# Side-chain replacements in a minibinder against a Streptomyces Uma2 family endonuclease

The surface covered by the binder lay mostly along the N-terminal stretch of the target, a Uma2 family endonuclease from an unclassified Streptomyces. Proline-rich loops and short strands there presented nonpolar side chains and exposed backbone, bordered by basic residues. The binder, 76 residues long, met this surface mainly through its first two helices.

Target sequence: MPIRPEYVEGTVIAPPRPDEHHNDGALELAFQFRTAGFRLVGMGNGYRAADKDGHTLGLLIPDFYVRRRKASELDEKYRRANKSWYPADMIALVGEITSSNHWADTGPKLRAYAAAGVPVYVLVDRHSRTAHCYTNPVLPDEDPTEAYYTDDTKVALGEPLPLPAPYPVLDTAPFLTD

Starting binder sequence: MSSFEDKLEELKESLEAILEIQKERKGATREALRRIVENVAEAVEEWYDFSPEQKEELRKIKEEALELVEELVSKQ

Modelled complex:
Amino acid sequence: MPIRPEYVEGTVIAPPRPDEHHNDGALELAFQFRTAGFRLVGMGNGYRAADKDGHTLGLLIPDFYVRRRKASELDEKYRRANKSWYPADMIALVGEITSSNHWADTGPKLRAYAAAGVPVYVLVDRHSRTAHCYTNPVLPDEDPTEAYYTDDTKVALGEPLPLPAPYPVLDTAPFLTD
Amino acid sequence: MSSFEDKLEELKESLEAILEIQKERKGATREALRRIVENVAEAVEEWYDFSPEQKEELRKIKEEALELVEELVSKQ
């Protein structure tokens, strides 16, 4: 588990307390991607979302993610220059499972991922008992506080969650025992 | 995956990045910046079962972050 804080839209998010159900859920979803052949699925990295002018929109530690690429020499140089945060443009898909900080996952983190152009945002909302696949990020008037995803495929937990090709349909039944 | 030392270095660097960003925000006071450091350090110490040596390393990182707060506010 990372012990570093997150930052988004002016709010500092302290490292979360251990939550076995949250952590098992994250591992389960990462495993489903791995089993479907996505070798660049991971957990534990921190990512910096930045606007076009280089201002930090977020310092985020997704519960899981699928990367477009292994870290290149340029990505590692970026990480060193940015206090050990990788560039968010490495992310093809990002996943969050709500815990005590569920307010952030449906608000400022969603906006930061969309503003950074992360193509797919998977959210397992344990409070509303739903899973979401958000796609098609937009950044109106280059204003990150207005960024959103135009599409939201929503299912009740326990139901299969369709994702865009080439990603697998996610099995959310593991979250029924929360 | 990461050793404990790598995790501490990432914590230190994250606090530095966050404090530098927060210093530029409206309402950035010495007390607010110090509270960020104290809250983060308390959370980390609370859910890890640290050895005495590890607790000392966390204390050093907390103190370094508090020193950075003083540097940042002195530049205003």

Every structure and outcome described here was computed, and none was confirmed by experiment. In each trial, a script made one or more replacements in the best design so far, called the parent, and the variant was compared with that parent.

## 1. E10G

Binder residue E10, in the first helix, lay against target R4 and formed a salt bridge with target R79. Its replacement by glycine ranked worse and was discarded. Glycine hardly reached R4 and could not pair with R79. The lost contacts probably mattered, as may glycine's tendency to destabilize helices.

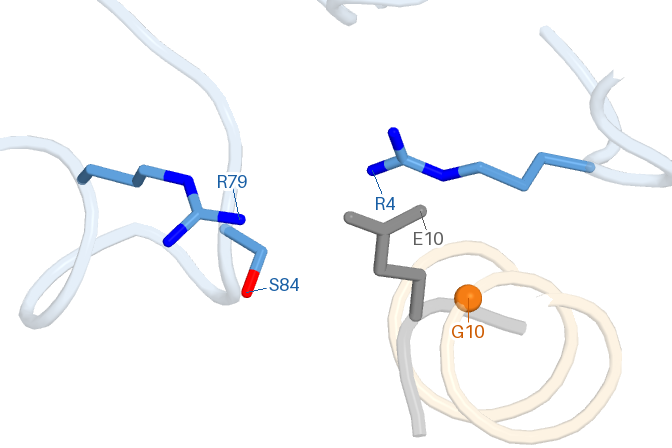
E10G beside target R4, R79 and S84, with the old side chain in gray, the new residue in orange and target residues in blue. Each close-up shows one of several predicted models, with close polar atoms joined by dashes; the text goes by what most predictions agree on, which may be fewer bonds.

## 2. Q22N

The binder's Q22 rested on target Y7 and V12 and hydrogen-bonded to the backbone of target G10. Q22N was a poorer predicted binder, so the parent stood. Asparagine offered the same amide on a shorter stem and only grazed those residues, which suggested that reach was important. Binder R25 also lost contact with target G10, and binder S14 touched target R4 without its former hydrogen bond.

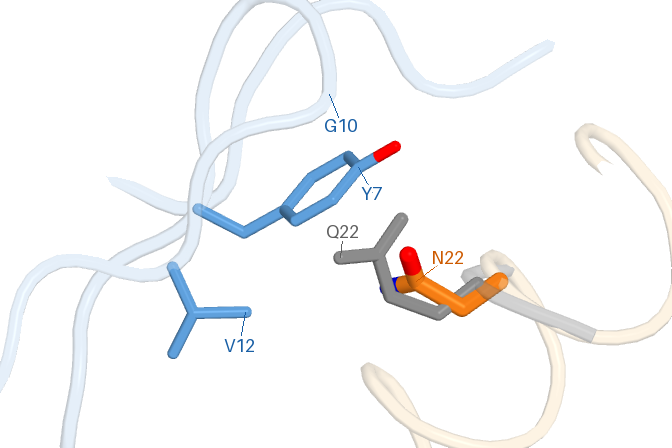
Q22N with target Y7, G10 and V12.

## 3. K7V

Early in the first helix, binder K7 hydrogen-bonded to the backbone of target M1 and leaned on target I3. With valine there, the design ranked worse, and lysine was retained. Valine still touched I3, but its side chain cannot donate a hydrogen bond, a likely source of the decline.

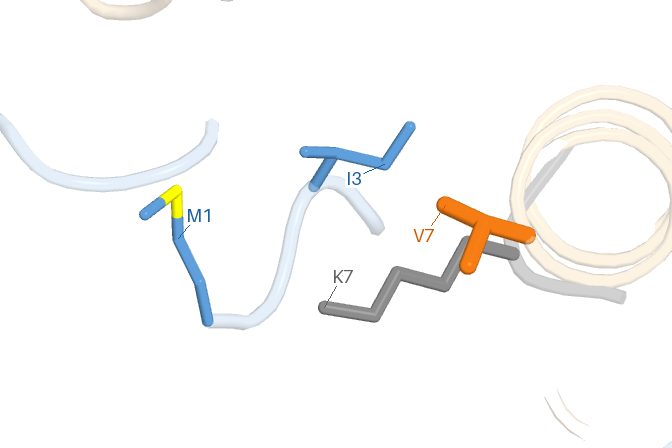
K7V next to target M1 and I3.

## 4. E13R

E13R reversed the charge of a binder residue that touched target K83 and hydrogen-bonded to target S84. The ranking was about the same, and the parent was kept. Arginine lay against both residues without the hydrogen bond, so neither that bond nor the negative charge appeared essential.

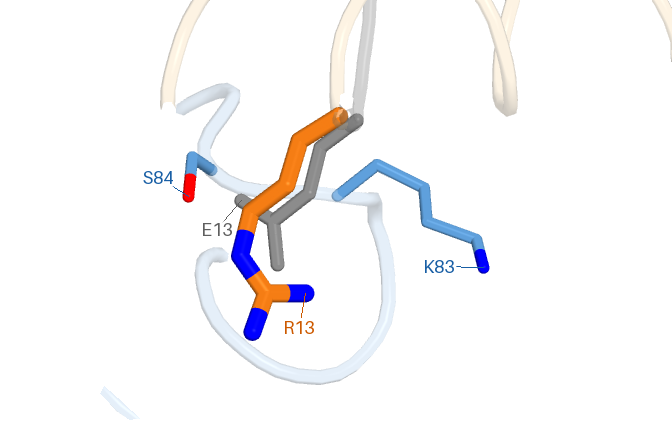
E13R alongside target K83 and S84.

## 5. R25E and W47N

Binder R25, in the loop after the first helix, touched target G10, while binder W47, in the second helix, covered target P15, P16, R17 and P18. Replacing both left the ranking essentially level, and the pair was not adopted.

E25 instead contacted target H55 and hydrogen-bonded to the backbone of target T56. N47 bonded to the backbone of P15 and still touched P16 and R17, while binder V44 lost contact with target I3. The replacements could each have been neutral, or their effects could have cancelled.

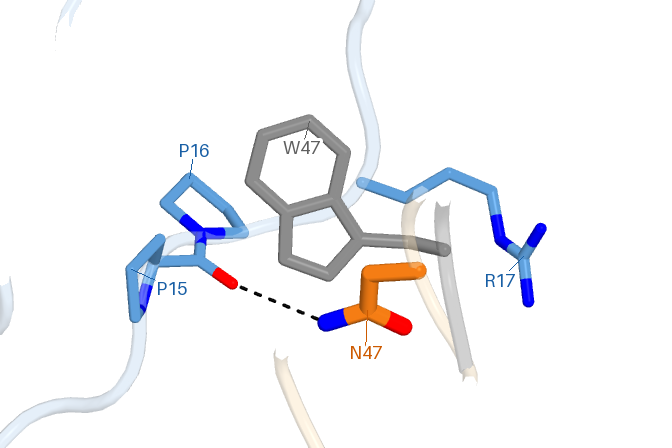
W47N with target P15, P16 and R17, the old binder superimposed on the new pose.

## 6. E10L

E10L put a nonpolar side chain in place of the binder glutamate that touched target R4 and paired with target R79. The variant ranked better and became the parent. Leucine kept the R4 contact and gave up the salt bridge. A plausible reading is that it suited the hydrocarbon portion of the arginine and favored the helix, outweighing an ion pair that had to compete with water.

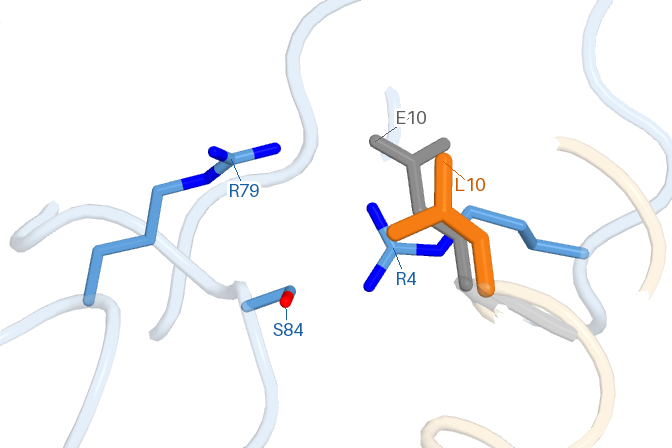
E10L near target R4, R79 and S84.

## 7. I21S

In the new parent, binder I21 sat against target Y7, T56 and L59. Serine at this position gave a far poorer predicted binder and was rejected. It still reached Y7 and T56 but not L59, and binder K7 lost its hydrogen bond to target M1. A small polar side chain probably covered this largely nonpolar patch poorly.

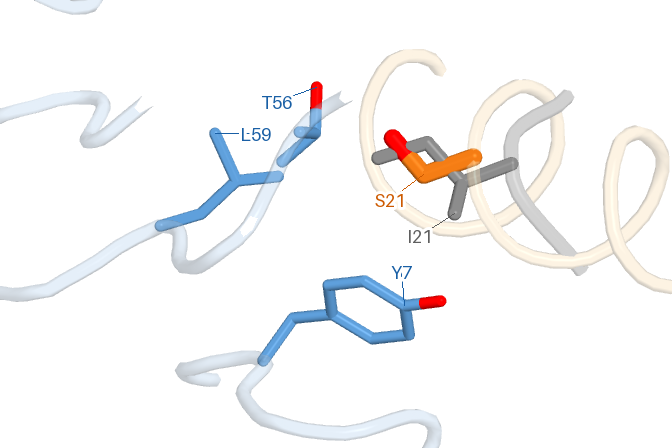
I21S facing target Y7, T56 and L59.

## 8. E13L and Y48F

This trial altered binder E13, which contacted target K83 and S84, and binder Y48, a loop residue beyond the second helix that touched target I3. The combination ranked far worse, leaving the parent in place.

L13 made no stable contact with the target, and F48 left I3 and merely brushed K83. The hydrogen bonds from binder K7 to target M1 and from binder S14 to target R4 also disappeared. The disturbance thus spread beyond the altered sites and could not be assigned to either replacement alone.

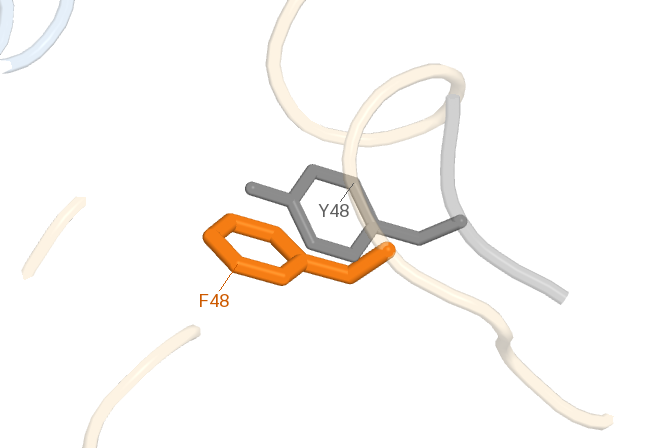
Y48F with the old binder superimposed on the new pose and no target residue near enough to be drawn.

## 9. K7R and L10E

Binder K7, which engaged target M1 and I3, became arginine, and binder L10, which lay on target R4, reverted to glutamate. The result ranked worse and was set aside. R7 reproduced the lysine's contacts, and E10 touched R4 and regained the salt bridge with target R79. Undoing the gain of trial 6 could account for the decline, leaving the effect of K7R uncertain.

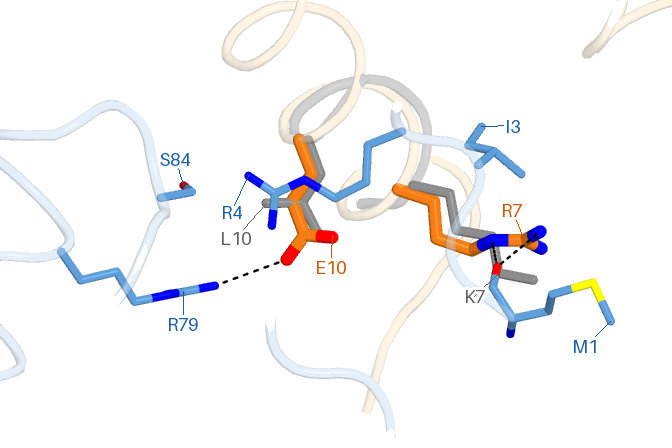
L10E and K7R with target M1, I3, R4, R79 and S84.

## 10. L10Y and R25A

The replacements fell on binder L10, next to target R4, and binder R25, next to target G10. Together they produced a much poorer predicted binder, and neither was kept.

Y10 touched target R4 and S84 and hydrogen-bonded to target R79, whereas A25 had no lasting target contact and binder K7 lost its bond to target M1. Either the bulk of tyrosine or the shortened loop side chain could have been responsible, and the added contacts did not compensate.

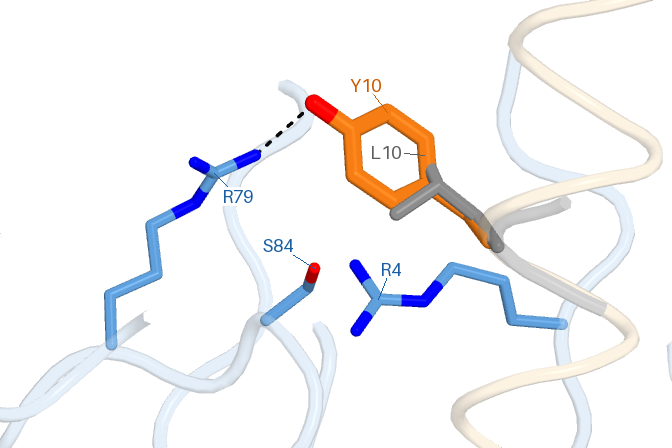
L10Y beside target R4, R79 and S84.

## 11. K7L and I36M

Leucine replaced binder K7, the partner of target M1 and I3, and methionine replaced binder I36, which met target V12 from the second helix. This design ranked worse than the parent and was dropped.

The I3 and V12 contacts survived, but the bond to M1 was gone, and binder S14 touched target R4 without hydrogen-bonding to it. The resemblance to K7V pointed to position 7, although a cost from methionine could not be excluded.

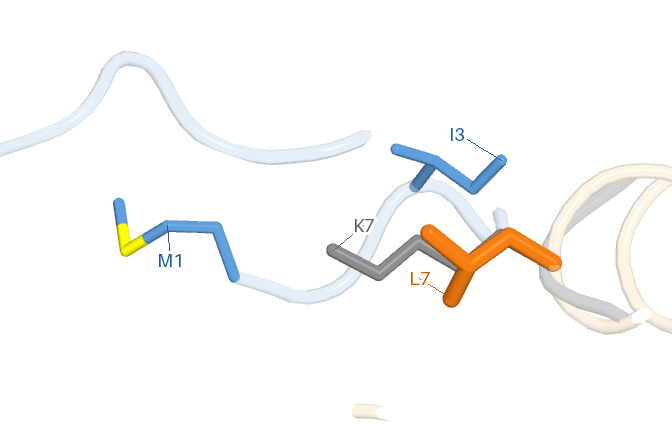
K7L against target M1 and I3.

## 12. L10Q

L10Q exchanged the binder leucine lying on target R4 for a polar residue of similar size. The variant ranked far worse, so leucine stayed. Glutamine also touched R4, and the contacts did not explain so large a fall. It may have lacked both the nonpolar character of leucine and the salt bridge that partly compensated in glutamate.

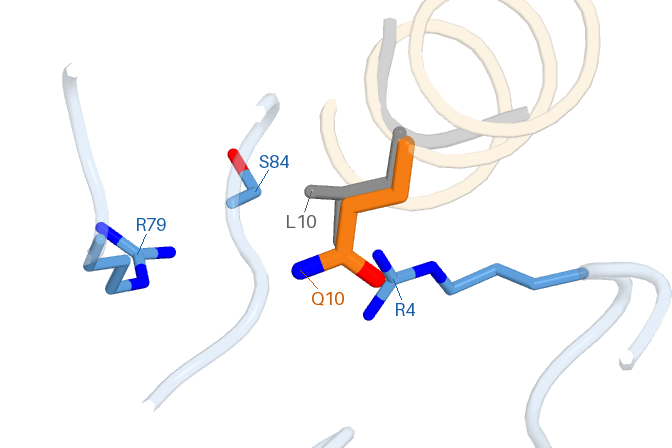
L10Q with target R4, R79 and S84.

## 13. E13Q and S14Q

Glutamine was introduced at adjacent binder positions: E13, which contacted target K83 and S84, and S14, which hydrogen-bonded to target R4 and touched target P5. The outcome was a far poorer predicted binder, and the parent was unchanged.

Q13 preserved the glutamate's contacts. Q14 kept a bond to R4 but left P5, reaching target W85 and the backbone of S84. Other contacts appeared, including a salt bridge from binder E20 to target K83, while binder K7 lost its bond to target M1. Because position 13 had tolerated arginine, extra bulk at position 14 was the likelier cause, though it was not tested alone.

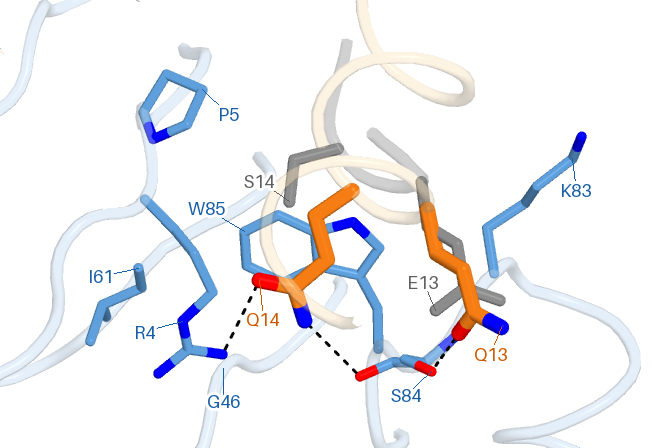
S14Q and E13Q among target residues including R4, P5, K83, S84 and W85.

## 14. W47N and Y48F

In the parent, binder W47 lay against target R17 and P18, and binder Y48 touched target I3. With asparagine and phenylalanine in their places, the design ranked better, and both replacements were carried forward alongside L10.

N47 hydrogen-bonded to the backbone of target P15 and touched target P16 and R17. F48 settled against I3, P15 and P18, and binder E46 gained a backbone hydrogen bond with R17. Asparagine may have supplied a polar anchor while leaving the prolines accessible to the phenyl ring. Each replacement had appeared earlier with a different partner and without a gain, so neither could take sole credit.

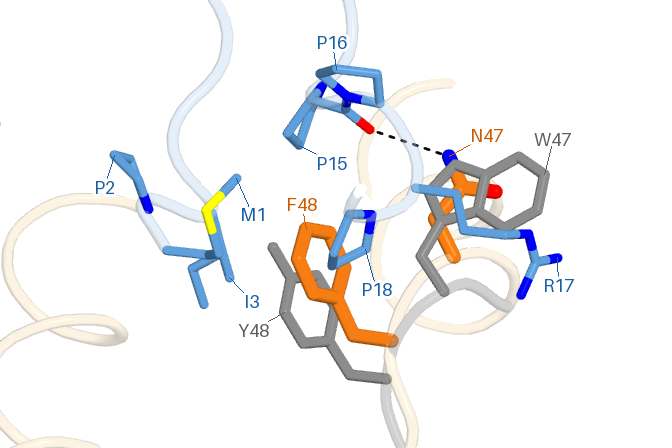
W47N and Y48F with target M1 to I3 and P15 to P18.

## 15. L11D and N47Q

L11D placed a charge where binder L11 touched target I3, and N47Q lengthened the binder side chain that engaged target P15, P16 and R17. The pair ranked far worse and was not retained.

The binder shifted on the target. D11 formed a salt bridge with target R4 and a main-chain hydrogen bond with I3, while Q47 touched only target P18. Binder K7 lost target M1 and I3, and binder L10 moved from R4 to I3. Either replacement could have prompted this rearrangement, whose new polar contacts apparently did not repay the losses.

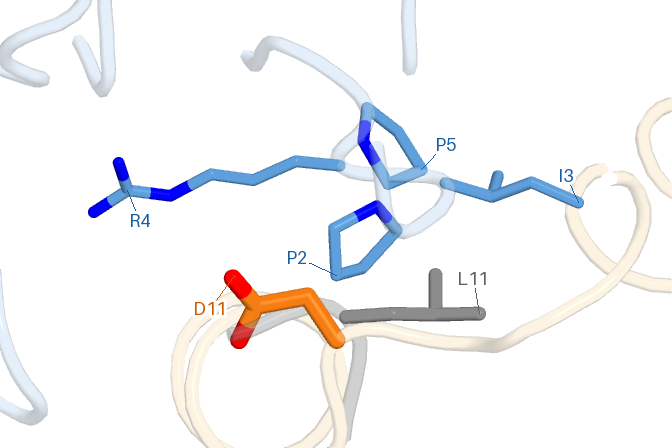
L11D near target P2, I3, R4 and P5.

## 16. F48L

The ring of binder F48 contacted target I3, P15 and P18. Leucine in its place made a poorer predicted binder, and phenylalanine remained. L48 touched target M1 and I3 but neither proline, and the backbone hydrogen bond between binder E46 and target R17 was lost. Hydrophobicity alone seemed insufficient, with the ring's size and flat shape probably helping it span the site.

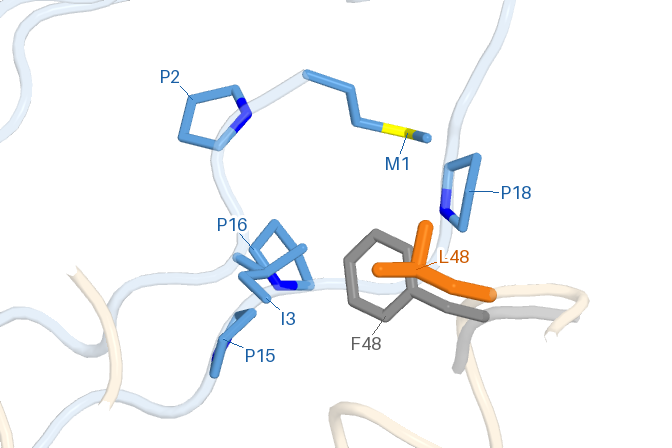
F48L with target M1, P2, I3, P15, P16 and P18.

## 17. R25E

Binder R25, in contact with target G10, was changed to glutamate, this time alone. The variant ranked worse, and the parent was retained. As in trial 5, E25 turned to target H55 and the backbone of target T56. Binder E20 also gained a salt bridge with target K83, and binder I21 reached target L59.

Losing the G10 contact or the positive charge apparently outweighed these additions. The result hinted that W47N had offset a cost of R25E in trial 5, although the parents differed.

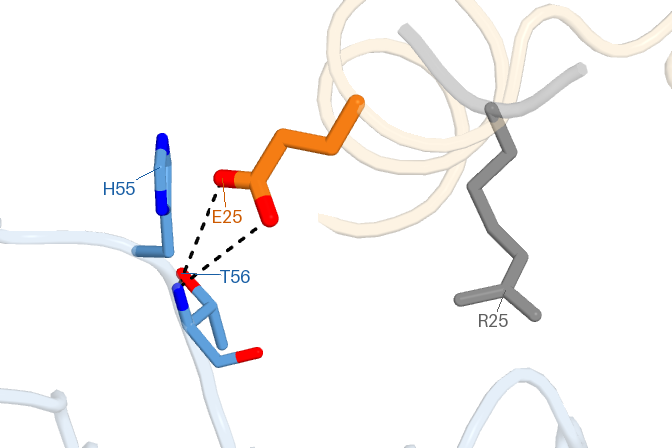
R25E beside target H55 and T56, the old binder superimposed on the new pose.

## The final design and what the predictions favored

The best design came from trial 14 and carried E10L, W47N and Y48F. It ranked far better than the starting design, and its interface was predicted with confidence.

Final binder sequence: MSSFEDKLELLKESLEAILEIQKERKGATREALRRIVENVAEAVEENFDFSPEQKEELRKIKEEALELVEELVSKQ

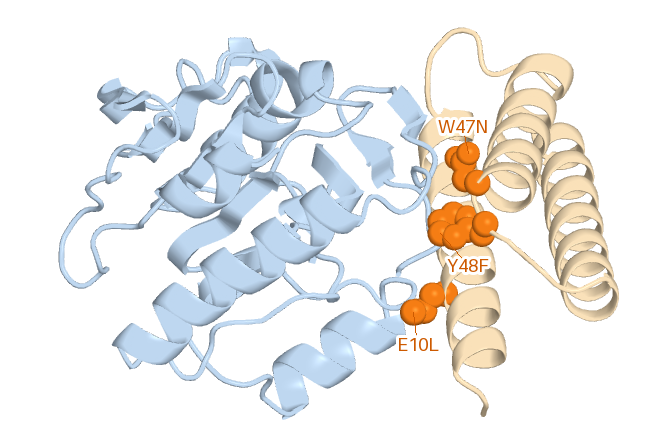
The final complex, with the target in pale blue, the binder in pale orange and side chains that differ from the start as orange spheres.

The predictions favored nonpolar side chains along the middle of the interface, notably binder L10 against target R4 and binder I21 against target Y7 and T56. Binder L11, I18, I36, V40 and V44 completed the cover over target I3, P5, Y7, V12 and P15, although none was tested alone. At the end of the second helix, the preferred pairing was a short amide at binder position 47, bonded to the backbone of target P15, and a phenyl ring at 48 spanning target I3, P15 and P18.

Around this center, the predictions favored polar side chains long enough to reach the target backbone, with binder K7 bonding to target M1 and binder Q22 to target G10. They also supported keeping binder R25 and, less certainly, the small S14, while position 13 accepted either glutamate or arginine. They argued against glycine, glutamate or glutamine at binder position 10, valine at 7, smaller side chains at 21, 22 and 48, and glutamate at 25. Extra salt bridges to the target's basic residues were no reliable route to a better predicted binder.